Q: How does a binder grip a site where exposed backbone and greasy side chains lie among acids and bases? The target is an AMP-binding enzyme from Actinomycetes, possibly one domain of it, and the binder is a 63-residue minibinder.

Target: MIDEDGYLTITDRKADIIIRGGENIGALEVEEALLALPAVAEAAVVAAPDARLGEHAAAVLRLRPGHPAPTLDEMCAHLERAGLARQKWPEELHVVPEFPRTASGKVQKFVLRRDIAARAS

Starting binder: PLIRFDVIINPAPDERLASVTVRARALSPSVTERELRREAFRMRDLAIRELMRRLAARRRRQQ

Modelled complex:
């Protein structure tokens, strides 16, 4: 969003940076691109364990009612068209009915990360 | 230069709170919003690399 002084501001916190081997992935950039998919109501991108790379990106989606889930391949094709470099494409896709939130409404990415890590075992 | 960048790299004492901020403003009417966004994200990627370099160096000093 460009402010009244004409500035576009992008802030990424360490918690939103996924370290995939030698690559640093800003989760918020990927999330923004995923929100352009018609089926997607909410998107969170979190780190998942990777035996070789340490971490890789995992996408977690809440879908709009009446929309089918995209496949991983469909999601990645969309990200390619959006111009995201291949290392930024999530390697896992998870669909949830609701995102976990704090009392203040903040999405709890650590819960999503924990749940994904539990499935990988 | 056609775009002004202001870049803040904050390693923070607790690295969970570390962040980068990129502010970008077009200096010419020839710069479209799409171009401004593309260049801001490119600069953000560079800032993330620098943040990670600084955090890694700090971790080595603390060992």
């Amino acid at each position: 969003m460009i402010d009244e002084d004409g500035y576009l501001t992008i802030t990424d916190r360490k918690a939103d940076i996924i370290i995939r081997g030698g690559e640093n992935i800003g989760a918020l950039e990927v999330e923004e691109a995923l929100l352009a998919l018609p089926a997607v109501a909410e998107a969170a991108v979190v780190a998942a364990p990777d035996a070789r790379l340490g971490e890789h990106a995992a996408a977690v989606l809440r879908l709009r009612p009446g929309h089918p889930a995209p496949t991983l391949d469909e999601m990645c094709a969309h990200l390619e068209r959006a111009g995201l470099a291949r290392q930024k494409w999530p390697e896992e896709l998870h669909v949830v009915p609701e995102f976990p939130r704090t009392a203040s409404g903040k999405v709890q990415k650590f819960v999503l990360r924990r749940d994904i890590a539990a499935r990988a075992s | 230069p056609l775009i002004r960048f202001d870049v803040i790299i904050n390693p923070a004492p607790d690295e969970r709170l570390a962040s980068v901020t990129v502010r970008a403003r077009a200096l010419s009417p020839s710069v479209t919003e799409r171009e401004l966004r593309r260049e801001a994200f490119r600069m953000r990627d560079l800032a993330i690399r620098e943040l990670m370099r600084r955090l890694a160096a700090r971790r080595r000093r603390q060992q």

A: It has to cover the nonpolar surface while finding partners for any polar groups it buries. All structures and outcomes here are a model's predictions, plausible but unverified by measurement. The binder's second strand and the preceding loop form backbone hydrogen bonds with target Leu8, Ile10, Asp12 and Lys14, while its helix lies across the neighbouring surface.

Q: Is a candidate with A18P in that loop, plus F41Y and R44S in the helix, favourable or unfavourable for binding?

A: Strongly unfavourable, by prediction, and no reliable pose emerges. In the starting binder, Ala18 bonds to the backbone of target Lys14, Phe41 rests on target Ile10 and Glu29, and Arg44 forms salt bridges with target Asp12 and Glu29. With all three changed, no single swap can be blamed.

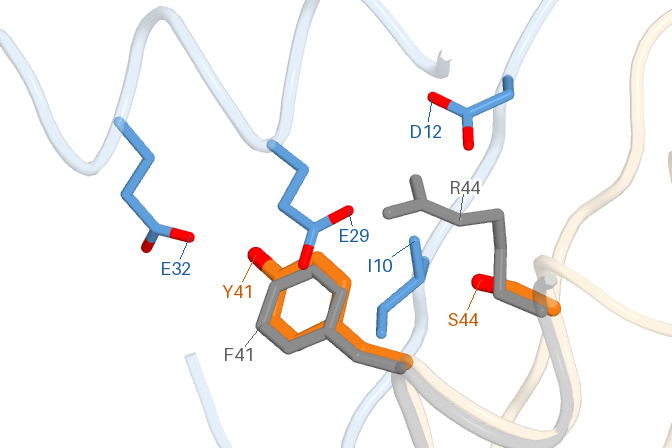
R44S and F41Y are overlaid on the earlier pose near target Ile10, Asp12, Glu29 and Glu32, with old side chains gray, new ones orange and target residues blue. Dashes in these pictures mark polar contacts in a single prediction; some don't hold up in repeat predictions, and the text doesn't count them.

Q: Keep, cut or indifferent: V20I in the strand, with F41V and M52E in the helix?

A: Cut; predicted binding worsens. Binder Ile20 adds packing against target Asp12, and Glu52 pairs with target Lys14. But the small Val41 only grazes target Ile10, and salt bridges to target Glu29 and Glu32 disappear. These losses may outweigh the gains.

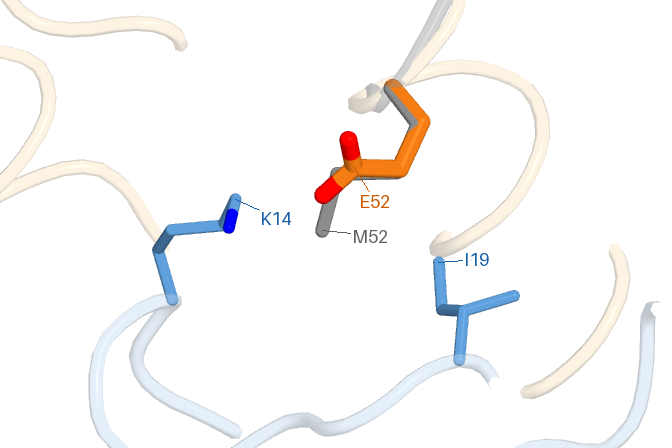
M52E is shown beside target Lys14 and Ile19, with the old binder overlaid on the new pose.

Q: Is R23E, in the strand, a neutral change?

A: No, it's predicted to be severely detrimental. Binder Arg23 lies against target Tyr7 and Thr9, whereas glutamate leaves the model without a convincing placement. It probably covers the aromatic ring less well, and its charge may be unwelcome near target Asp3.

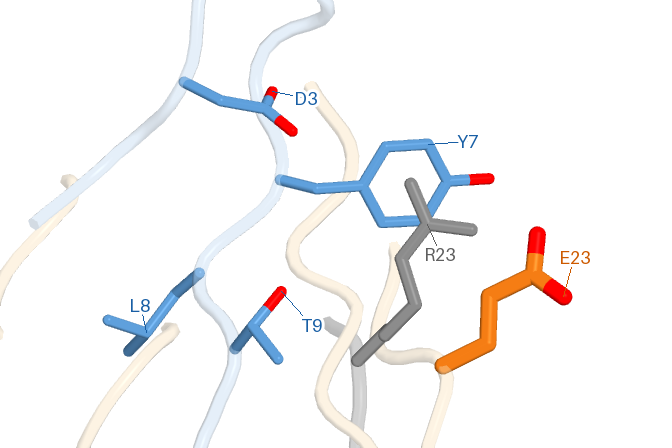
R23E is overlaid on the earlier pose near target Asp3, Tyr7 and Thr9.

Q: How does predicted affinity change with L36A in the helix?

A: It holds about steady. Binder Leu36 only brushes target Ile2 and Leu8, so alanine, which makes no lasting contact, apparently gives up little. The starting design remains the current lead.

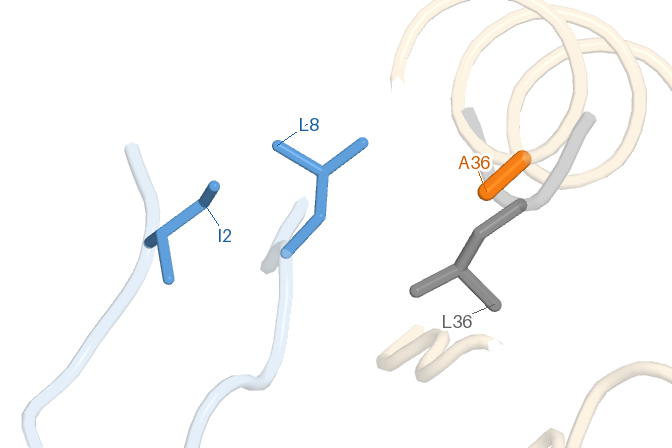
L36A is shown beside target Ile2 and Leu8.

Q: True or false: R23D in the strand, with R49K in the helix, would boost affinity.

A: False; predicted affinity drops sharply, and the pose becomes uncertain. Binder Arg49 hardly reaches target Asn24, so suspicion falls on again replacing Arg23 with an acid over target Tyr7 and Thr9, though this pair doesn't isolate it.

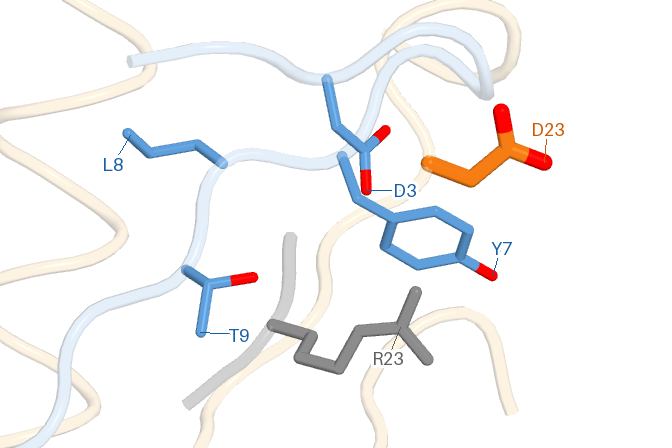
R23D is overlaid on the earlier pose near target Asp3, Tyr7 and Thr9.

Q: Are the helix swaps F41Y and A47G favourable or unfavourable together?

A: Favourable in the model, making this candidate the current lead. Binder Tyr41 keeps the ring's packing against target Ile10 and Glu29 and adds a hydrogen bond to target Glu32. Binder position 47 has no steady contact before or after. The new hydroxyl is the likelier explanation, but glycine's share is unknown.

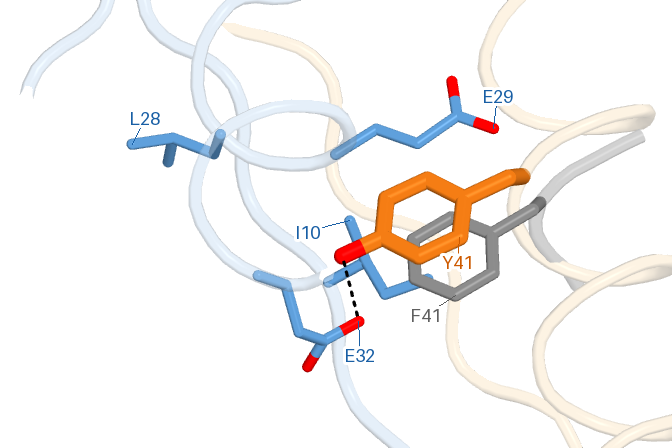
F41Y is shown among target Ile10, Leu28, Glu29 and Glu32.

Q: What's the call on M52E with A56R, further along the helix?

A: Cut; predicted binding is far worse. Binder Met52 lies against target Lys14 and Asn24, and glutamate trades that packing for a salt bridge to the lysine. An exposed charge pair competes with water, so it may be poor compensation. Binder position 56 has no steady contact either way.

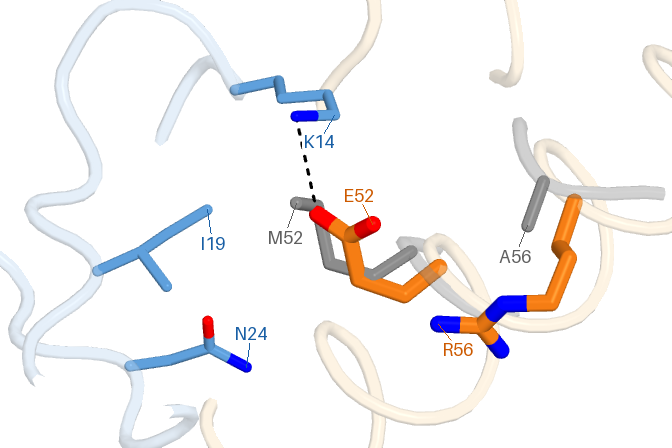
M52E and A56R are shown with target Lys14, Ile19 and Asn24.

Q: Is it neutral to combine E15D in the loop, S19Q in the strand and E33W in the helix?

A: Yes, about neutral as computed, so none is kept. The shorter binder Asp15 loses the salt bridge to target Lys14, while Gln19 adds contact with target Thr11 and Trp33 with target Leu8. The gains and the loss may cancel.

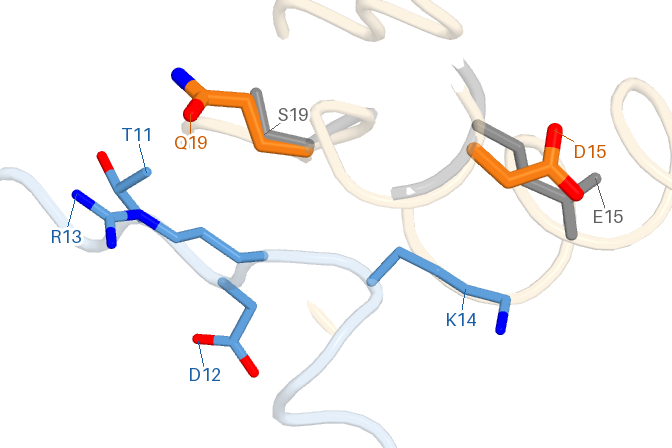
S19Q and E15D are shown along target Thr11, Asp12, Arg13 and Lys14.

Q: Describe what A56R alone does to predicted affinity.

A: It stays level, and this helix position still makes no steady contact. The swap isn't kept, but it points to M52E as the likely cause of the earlier pair's large drop.

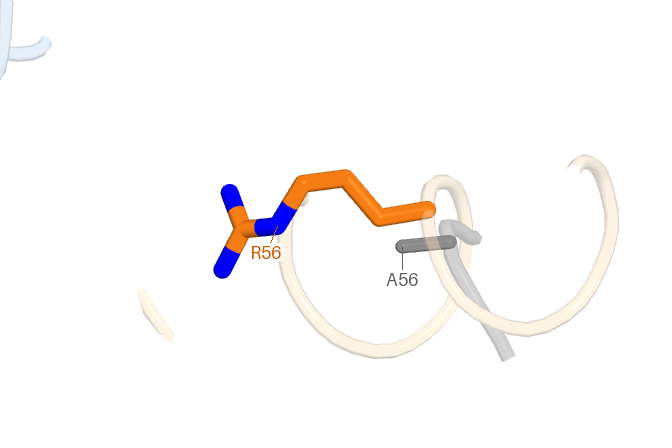
A56R is shown with no target residue close enough to draw.

Q: True or false: V22L in the strand would raise affinity.

A: True; predicted affinity goes up, and the swap joins the current lead. Binder Leu22 retains the backbone hydrogen bond with target Ile10, and its longer side chain now packs against that residue too. The added hydrophobic contact plausibly explains the gain.

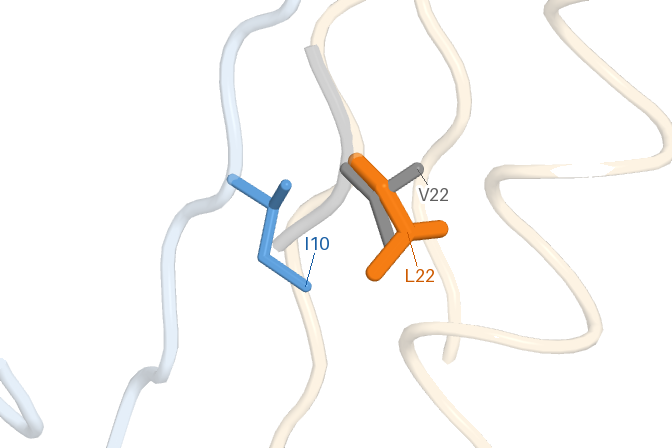
V22L is shown beside target Ile10.

Q: Favourable or unfavourable: A18P and R44S, with the reversal L22V?

A: Neither; the prediction looks neutral, and the current lead stands. Binder Val22 gives up packing against target Ile10, and Ser44 replaces arginine's salt bridges with a hydrogen bond to target Asp12. Binder Pro18 gains packing against target Lys14 as Glu15 loses its hold there, and binder Tyr41 settles against target Leu28 and Glu32. Curiously, only A47G separates this from the first candidate, a contrast the contacts don't explain.

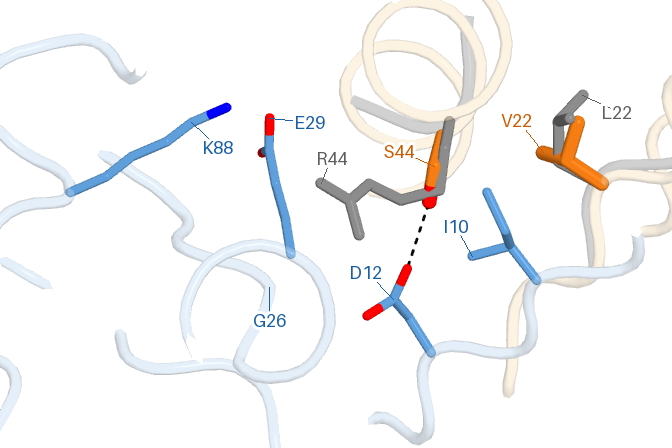
R44S and L22V are shown with target Ile10, Asp12, Glu29 and Lys88.

Q: Give me a call on E15Q in the loop, with R44Q and R49E in the helix.

A: Cut; modelled binding worsens greatly, with no dependable pose. Neutral glutamines can't reproduce the salt bridges from binder Glu15 to target Lys14, or from binder Arg44 to target Asp12 and Glu29. R49E also reverses a charge near target Asn24. Any of these could contribute.

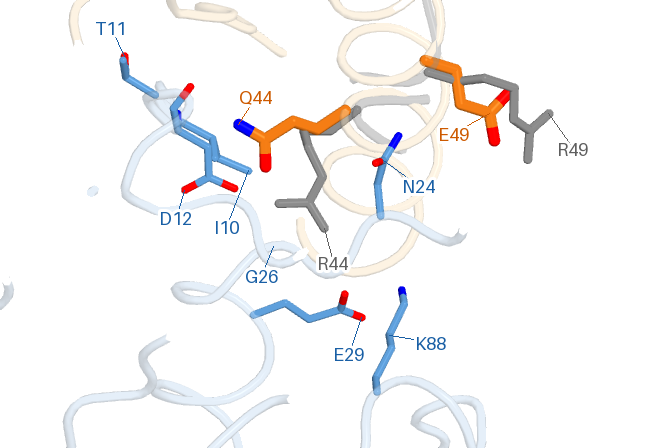
R44Q and R49E are shown with target Asp12, Asn24, Glu29 and Lys88.

Q: Are A24K in the strand and M52Y in the helix neutral as a pair?

A: No, they're predicted to be very detrimental, and the binder's placement is unresolved. Its Ala24 pairs with the backbone of target Leu8, where a long, charged lysine may fit poorly. Tyrosine could also disturb binder position 52's packing against target Lys14 and Ile19.

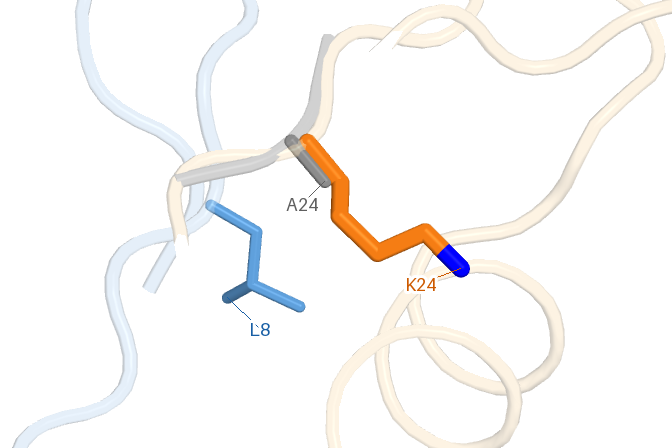
A24K is shown beside target Leu8.

Q: What happens to predicted affinity with R16Q in the loop, plus Y41I and M52L in the helix?

A: It falls steeply. Binder Leu52 preserves methionine's contacts, and position 16 stays marginal. Binder Ile41, however, loses the hydrogen bond to target Glu32 and only skims target Ile10 and Glu29. The binder's Leu22 packing and Arg37 salt bridge go too. Losing the ring is the likeliest cause.

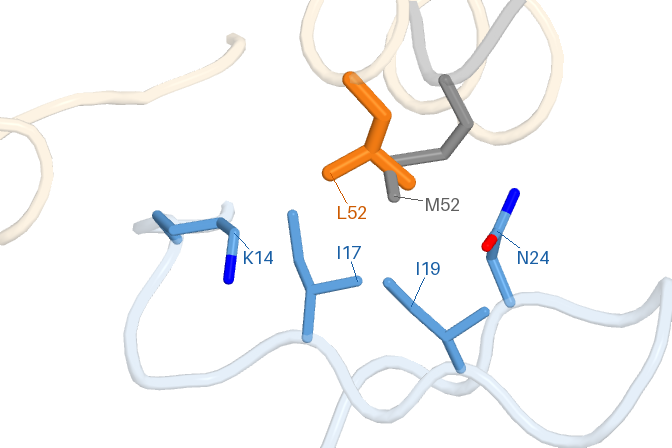
M52L is shown with target Lys14, Ile17, Ile19 and Asn24.

Q: True or false: L22V in the strand, with R44S and I48T in the helix, would boost affinity.

A: True; computed affinity rises, and this becomes the current lead. Binder Ser44 hydrogen-bonds to target Asp12, giving up arginine's salt bridges but also its like-charge approach to target Lys88. Binder Thr48 keeps contact with target Ile17 and Asn24 while leaving Asp12. Binder Val22 loses its packing against target Ile10, while Tyr41 gains packing against target Leu28 and Glu32.

Smaller polar residues may suit the surroundings of target Asp12. The similar, neutral candidate has A18P instead of I48T, so either adding threonine or avoiding proline could make the difference.

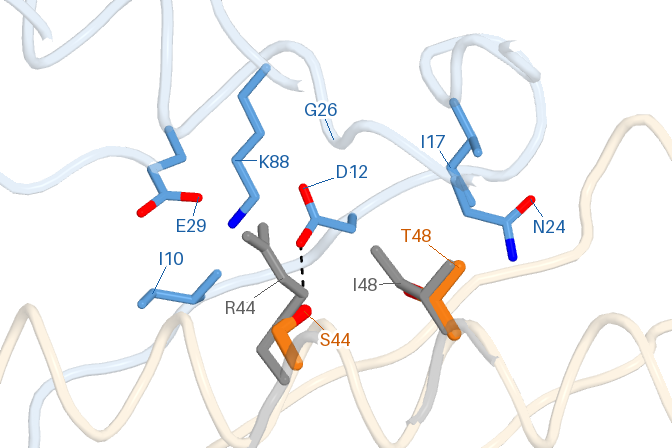
R44S and I48T are shown with target Asp12, Ile17, Asn24, Glu29 and Lys88.

Q: Is A18I in the loop, with R34I and L36Y in the helix, favourable or unfavourable?

A: Markedly unfavourable in the prediction, which offers no trustworthy pose. Binder Ala18 sits against target Lys14 and Leu36 against target Leu8, while Arg34 scarcely meets target Arg81. Extra bulk at the first two might crowd the strand pairing, but that is conjecture.

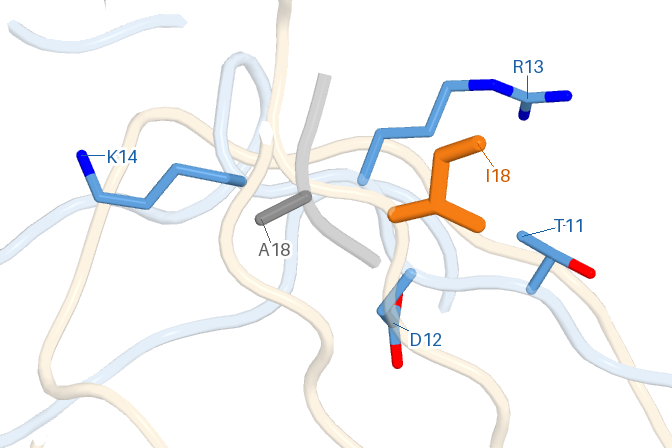
A18I is overlaid on the earlier pose near target Asp12, Arg13 and Lys14.

Q: Keep, cut or indifferent: E15K, R23K and Y41K, across loop, strand and helix?

A: Cut; expected binding is much weaker, and the model can't settle on a pose. E15K turns the partner of target Lys14 into a like charge, R23K removes the flat guanidinium group near target Tyr7, and Y41K removes the ring covering target Ile10 and Leu28. Their effects can't be separated.

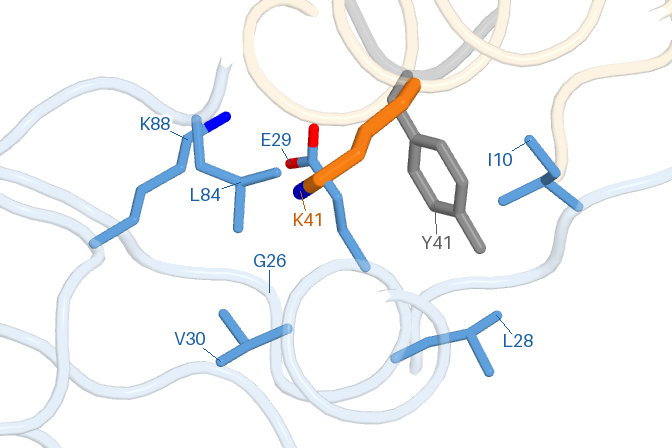
Y41K is overlaid on the earlier pose near target Ile10, Leu28, Glu29 and Lys88.

Q: Is M52W, in the helix, neutral for binding?

A: Yes, essentially neutral by prediction, so it isn't carried forward. Binder Trp52 keeps methionine's contacts with target Lys14 and Ile17, reaches target Ile19 and hydrogen-bonds to target Asn24. The contacts don't explain why this brings no gain.

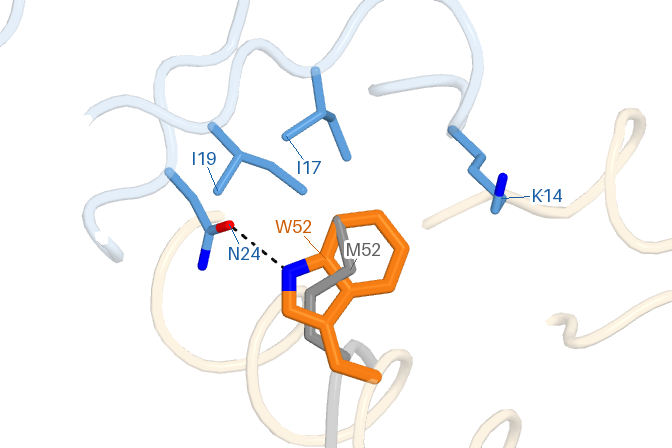
M52W is shown with target Lys14, Ile17, Ile19 and Asn24.

Q: Describe the change in predicted affinity from E33Q, in the helix.

A: It holds steady, and the current lead is unchanged. Either binder side chain rests against target Ile2, suggesting that this contact doesn't need the charge.

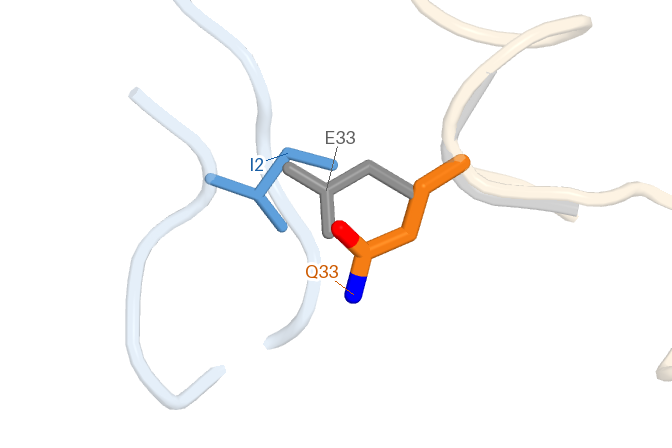
E33Q is shown beside target Ile2.

Q: Which design comes out best overall?

A: The one carrying F41Y, R44S, A47G and I48T, with position 22 back to valine. It is predicted to bind far better than the start, with a confidently modelled interface.

Final binder: PLIRFDVIINPAPDERLASVTVRARALSPSVTERELRREAYRMSDLGTRELMRRLAARRRRQQ

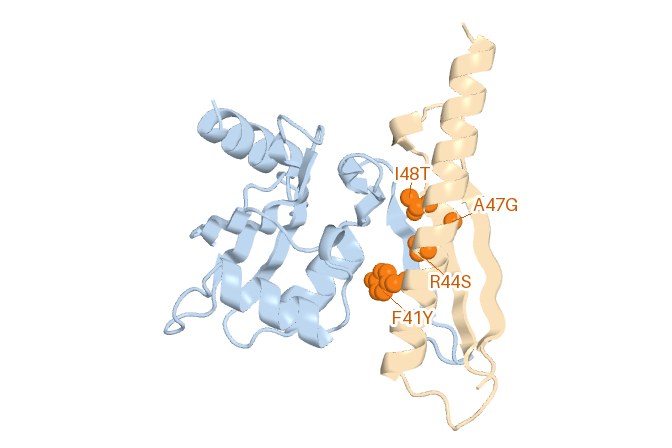
The final complex is shown with the target pale blue, the binder pale orange and side chains that differ from the start as orange spheres.

Q: What does this target want from a binder?

A: The predictions favour backbone pairing from binder positions 18, 20, 22 and 24 to target Lys14, Asp12, Ile10 and Leu8, with binder Arg23 over target Tyr7 and Thr9. Leucine at 22 helps in one setting, though the best design has valine.

On the binder's helix, they favour tyrosine at 41, covering target Ile10 and Leu28 while bonding to Glu32. They also favour small polar residues together at binder positions 44 and 48, near target Asp12 and Asn24, and a sizeable nonpolar side chain at 52 against target Lys14. Binder positions 33, 36 and 56 tolerate glutamine, alanine and arginine, respectively.

The predictions argue against acids at binder positions 23 and 52. Less certainly, since those swaps come in groups, they also argue against losing the ring at 41 or putting bulky residues at 18 and 24.